# Side chains at the interface of a thioesterase minibinder

The starting design is a 74-residue minibinder that lays one strand alongside a strand of its target, the Tol-pal system-associated acyl-CoA thioesterase from Alteromonadaceae. All structures and binding outcomes here are computed, not measured.

Target sequence: MNIFNIKARVYFEDTDAGGIVYHANYLKYMERARTDWIRNIGVSQQNLLEQSVAFVVKDITLSYKKSAKLDEMLTITCHPLKIGNVSVAIEQQIYNKNDEILVSGLVKIACVDPKLQKPVKIPSSILREMRSDS

Starting design: MNVEELIQVAREHAEVFDGYIVKADVSYEESKDVIRIKGIYYFDRGMVLRVKIRYDKKTGDMKIRFRQLKKPHQ

In the binder's fourth strand, M62, I64 and F66 form backbone hydrogen bonds with target Y64, L62 and I60, respectively, while R67 makes a salt bridge with target D59. On the binder's first helix, H13 and V16 rest against a helical patch around target A24 and L27. Binder loop residues K71 and P72 meet target Q117.

Each design is compared with the parent, the best design so far. Substitutions are always in the binder.

## H13Y

Problem: What does tyrosine do in place of H13 on the first helix?

Solution: The modelled interaction gets weaker. Histidine nestles among target H23, A24, L27 and Y64 and hydrogen-bonds to that Y64. The tyrosine cannot be placed reliably, so crowding by its larger ring is only a possible explanation.

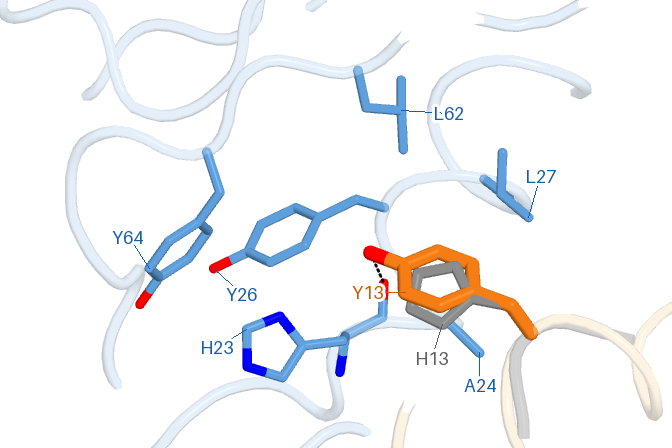
H13Y near target H23, A24, L27 and Y64, with the old side chain gray, the new one orange and target residues blue. These views use one predicted model apiece and draw its polar contacts as dashes; only those that persist from model to model count as bonds in the text.

## M62F

Problem: How does an aromatic ring fare at binder strand position 62?

Solution: Predicted binding stays about the same. Like methionine, phenylalanine touches target H23 and Y64 and bonds to the latter's backbone. Binder I64 gains contact with target L62, but the parent stands.

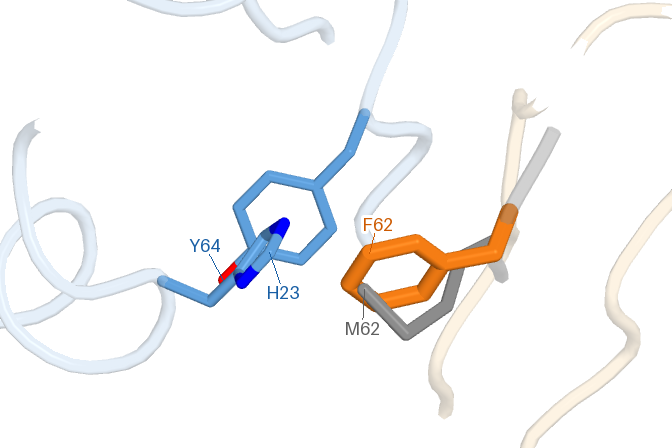
M62F beside target H23 and Y64.

## K63I and I64V

Problem: What happens when these strand neighbors become isoleucine and valine?

Solution: The modelled interaction gets much stronger, and this design becomes the parent. K63 lies against target T61, whereas I63 only grazes target T61, L62 and S63. V64 preserves the backbone bond to target L62 and the contact with target Y64. Binder F66 gains target L62, and binder V16 loses target K28. Isoleucine's preference for strands may help, as may valine's smaller size, but neither substitution is tested alone.

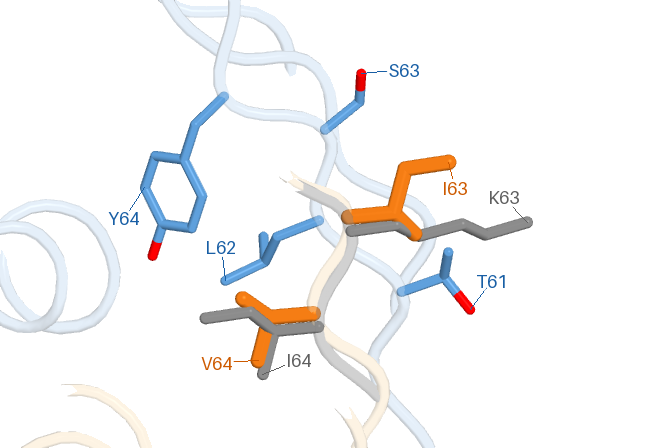
K63I and I64V with target T61, L62, S63 and Y64.

## R65E

Problem: Does reversing the charge at binder strand position 65 matter?

Solution: The modelled interaction hardly changes, and R65 stays. Both side chains lean on target T61, suggesting that this contact needs no particular charge. Binder M1 loses contact with target H23 at no evident cost.

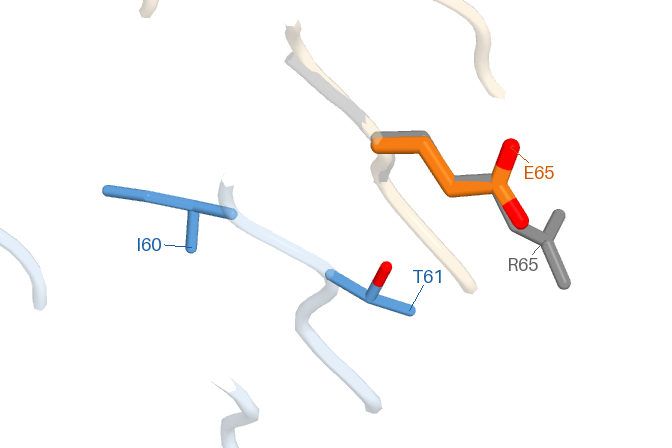
R65E near target I60 and T61.

## F17Y and F66Y

Problem: What if a loop phenylalanine and a strand phenylalanine each gain a hydroxyl?

Solution: Predicted strength is similar, so neither is kept. Either ring at 17 merely brushes target V57. Y66 trades target L27 and L62 for V57 while retaining its packing and backbone bond with target I60. Binder R67 adds packing against target D59.

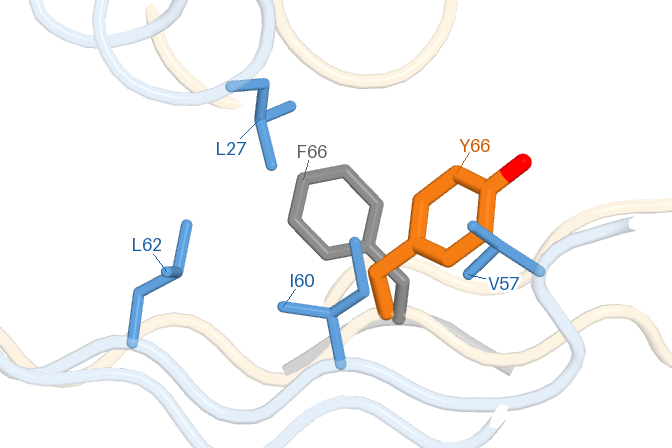
F66Y among target L27, V57, I60 and L62.

## K71T

Problem: How does a short polar residue compare with the binder's loop lysine?

Solution: The modelled interaction holds level, and the parent is unchanged. Threonine keeps a hydrogen bond to the backbone of target Q117 but gives up lysine's packing there, which apparently contributes little.

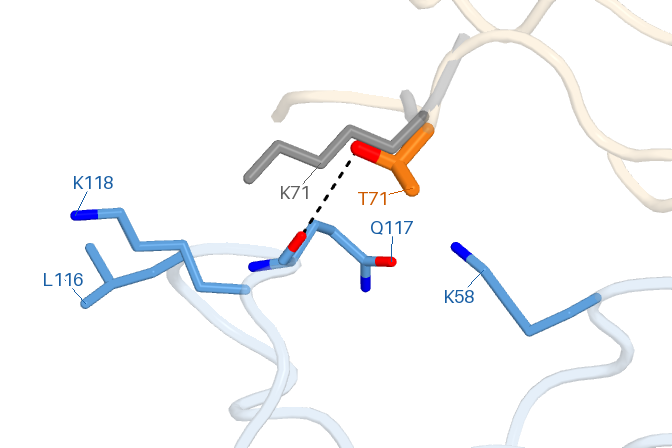
K71T near target L116, Q117 and K118.

## H13R

Problem: What does arginine do at binder helix position 13?

Solution: It makes the modelled interaction much weaker. No dependable placement emerges to replace histidine's fit against target H23, A24, L27 and Y64. Together with H13Y, this suggests that the site prefers a compact hydrogen-bonding ring to a larger side chain.

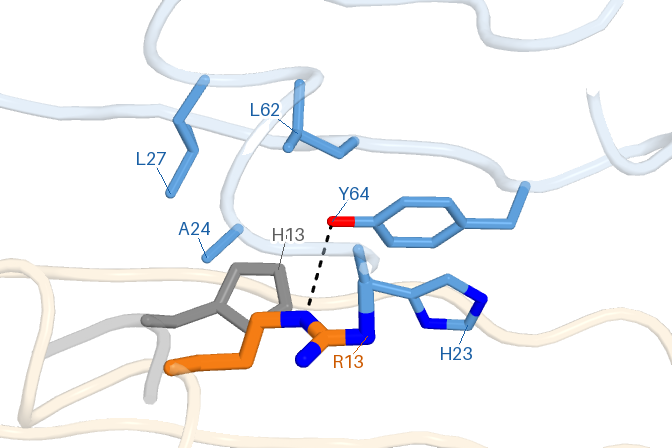
H13R with target H23, A24, L27 and Y64.

## K58R

Problem: What follows from exchanging one positive residue for another in a binder loop?

Solution: Predicted binding is essentially unaltered, and the lysine stays. Neither side chain makes lasting contact with the target, which probably explains the indifference.

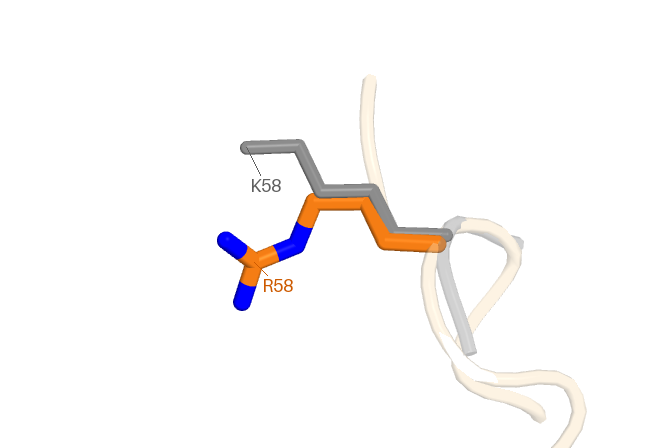
K58R, with no target residue close enough to draw.

## V16L

Problem: How does a longer hydrophobic side chain fare on the first helix?

Solution: The modelled interaction weakens. Leucine keeps valine's contacts with target A24 and L27 and also reaches target K28, but binder Q68 loses a hydrogen bond to target K58. The extra bulk may shift the binder enough to disturb another part of the interface.

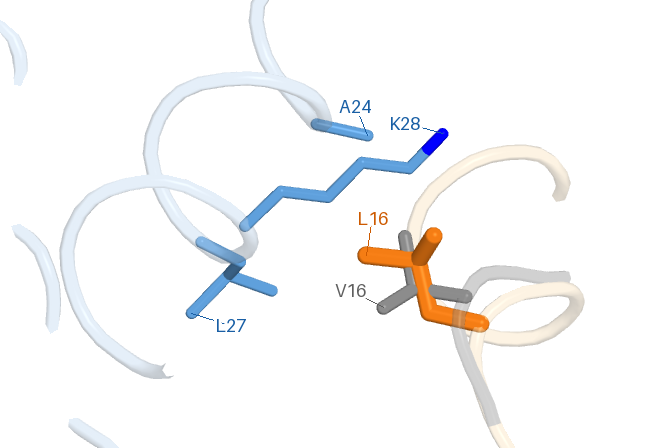
V16L against target A24, L27 and K28.

## K71M

Problem: What if binder loop position 71 carries methionine?

Solution: The modelled interaction gets stronger, and K71M joins the parent. Lysine's hydrogen bond to the backbone of target Q117 disappears, but packing now spans target V112, Q117 and K118. A flexible, uncharged chain plausibly suits the valine and the nonpolar stems of the other two, with a reach that threonine lacks.

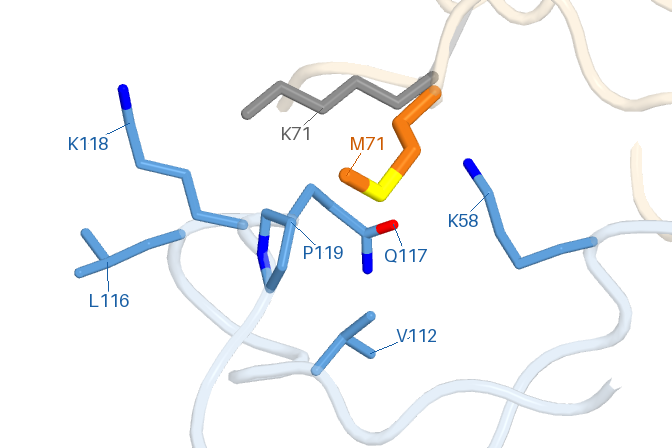
K71M near target V112, Q117 and K118.

## Q68Y

Problem: How does tyrosine compare with glutamine in the fourth strand?

Solution: The result is a weaker modelled interaction. Glutamine holds target K58 through backbone pairing and further hydrogen bonding. Tyrosine loses these and rests on target V57, while binder M71 slips off target Q117. The new packing seems a poor exchange for the lost bonds.

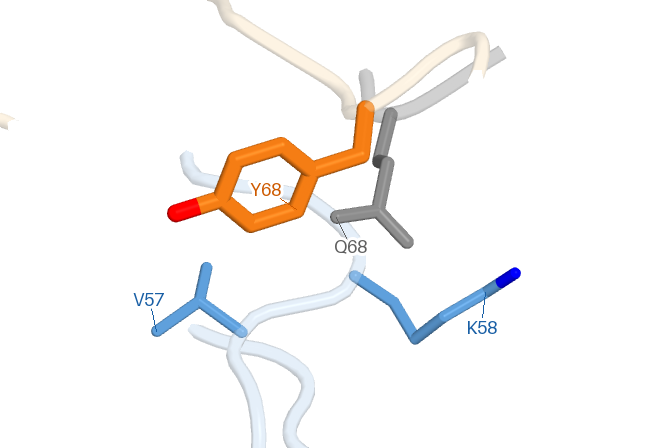
Q68Y beside target V57 and K58.

## P72K

Problem: What happens when the binder's loop proline becomes lysine?

Solution: Little changes in predicted strength, and proline remains. Lysine settles against target Q117, which proline only skims, and binder Q68 gains a hydrogen bond to the backbone of target V57. The added contacts bring no clear benefit.

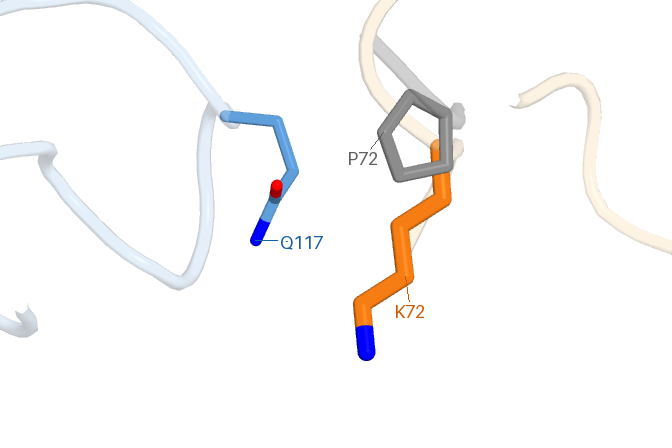
P72K next to target Q117.

## E12I and F17W

Problem: What comes of isoleucine in the first helix together with tryptophan in the following loop?

Solution: The modelled interaction becomes far weaker. Binder position 12 scarcely reaches target A24 either way. Tryptophan presses on target V57 and I60, where phenylalanine only brushes V57, and binder H13 loses target L27. The large ring may displace the histidine, though the loss of glutamate could also matter.

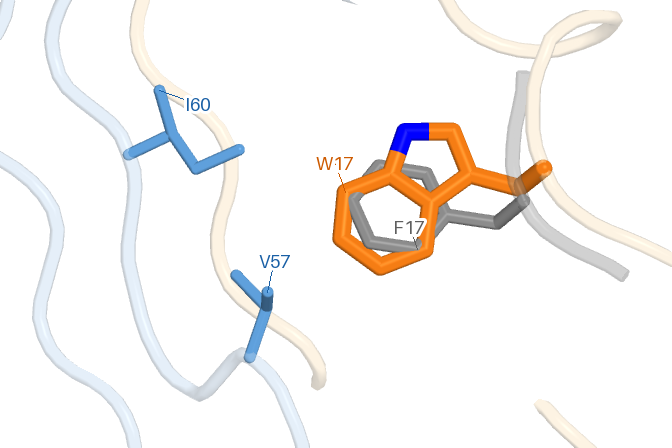
F17W with target V57 and I60.

## E12Y and M62V

Problem: How does the binder fare with tyrosine at helix position 12 and valine at strand position 62?

Solution: This pair greatly weakens the modelled interaction. Tyrosine, like glutamate, makes only glancing contact with target A24. Valine retains the packing and backbone bond with target Y64 but loses target H23, which methionine and phenylalanine both reach. That gap is a plausible cause, although E12Y cannot be excluded.

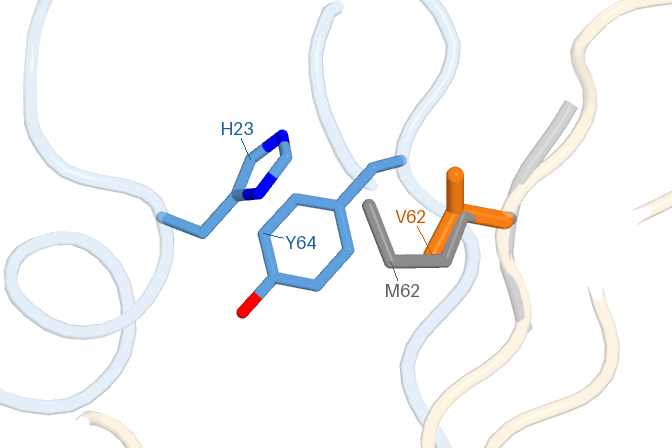
M62V beside target H23 and Y64.

## V9A

Problem: Does trimming a valine on the first helix make a difference?

Solution: The modelled interaction is about as strong as before, and valine stays. Its faint touch on target H23 vanishes with alanine, suggesting a peripheral position.

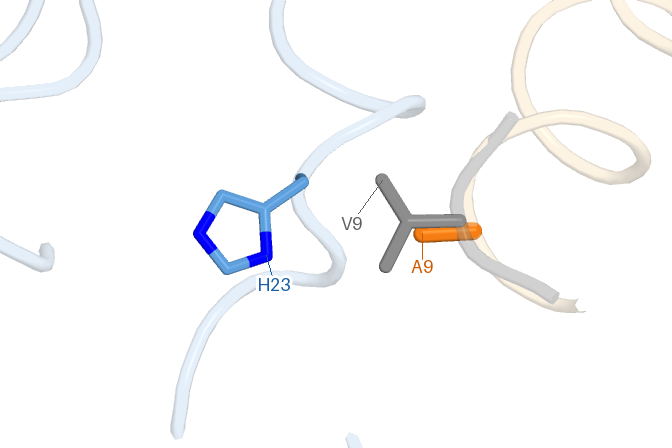
V9A near target H23.

## V64M and M71Y

Problem: What do methionine in the strand and tyrosine in the loop do together?

Solution: Predicted binding remains comparable, and neither is carried forward. M64 repeats valine's backbone bond to target L62 and its contact with target Y64. Y71 keeps target Q117 but exchanges target V112 and K118 for V56. Both substitutions may be neutral, or their effects may cancel.

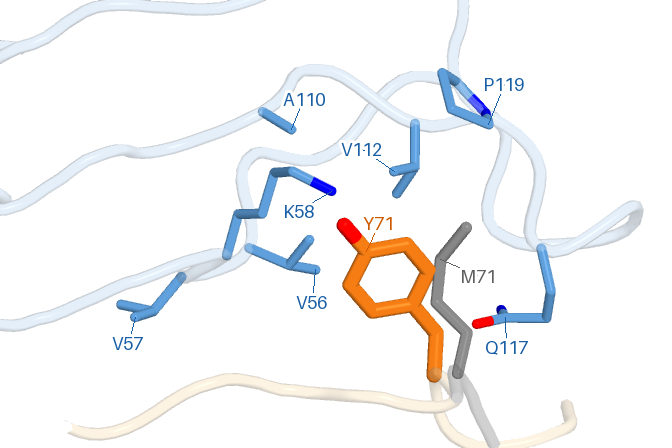
M71Y among target V56, V112 and Q117.

## F66I

Problem: What if a branched aliphatic side chain replaces the ring at binder strand position 66?

Solution: The modelled interaction gets much stronger, making this design the parent. Isoleucine keeps the contact with target L27 and the backbone bond to target I60, while shedding phenylalanine's packing on I60. The contacts alone do not explain the gain. A smaller, strand-favoring residue may let the paired strands sit more comfortably.

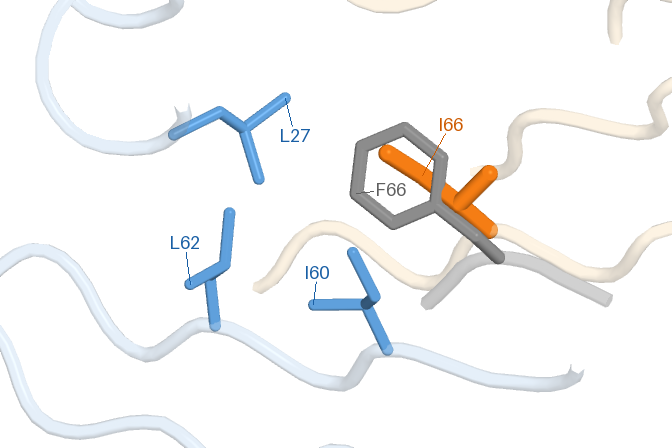
F66I with target L27, I60 and L62.

## P72R

Problem: How does arginine compare with proline at binder loop position 72?

Solution: There is no appreciable change in the modelled interaction, so the parent stands. Arginine turns a light touch on target Q117 into packing and a hydrogen bond, and binder Q68 gains a bond to the backbone of target V57. As with lysine, closer contact here seems to count for little.

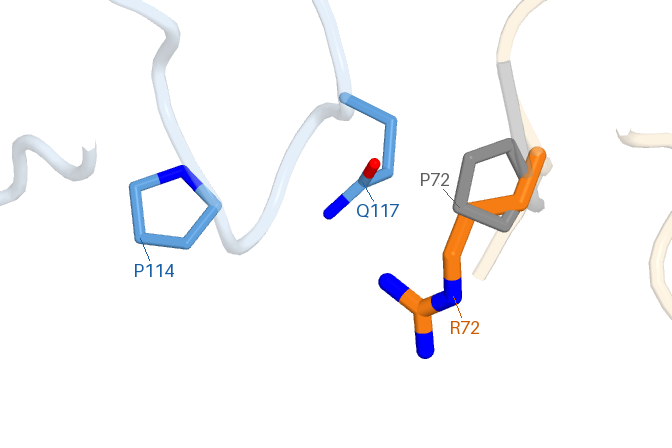
P72R near target P114 and Q117.

## What this target wants from a binder

The best design carries K63I, I64V, F66I and K71M, and its modelled interaction is much stronger than the starting design's.

Final design: MNVEELIQVAREHAEVFDGYIVKADVSYEESKDVIRIKGIYYFDRGMVLRVKIRYDKKTGDMIVRIRQLKMPHQ

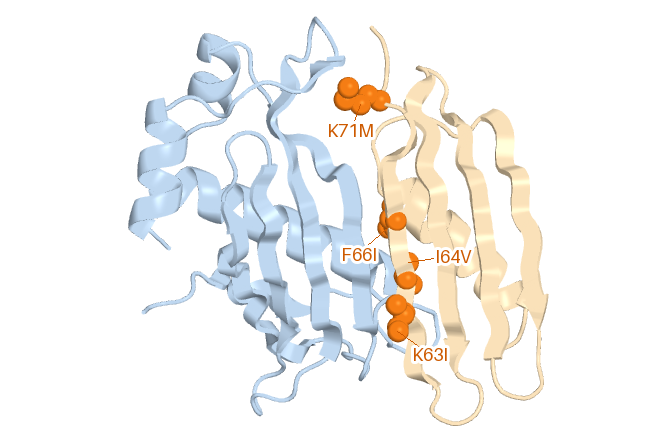
The final complex, with the target pale blue, the binder pale orange and side chains that differ from the start as orange spheres.

The predictions favor a binder strand whose positions 62, 64, 66 and 68 pair with the backbone of target Y64, L62, I60 and K58, alongside a salt bridge from R67 to target D59. They prefer branched hydrophobic residues along it: isoleucine at 66, and I63 with V64 as a pair. Position 62 appears to need enough length to reach target H23. Elsewhere in the binder, they favor histidine at 13, compact valine at 16, glutamine at 68, and methionine over lysine at 71.

The predictions argue against tyrosine or arginine at binder position 13, leucine at 16, tyrosine at 68, and the pairs E12I with F17W and E12Y with M62V. The substitutions tried at 9, 58, 65 and 72 matter little. Overall, the models favor side chains that fit around the paired strands and leave binder H13 seated over those that simply touch more of the target.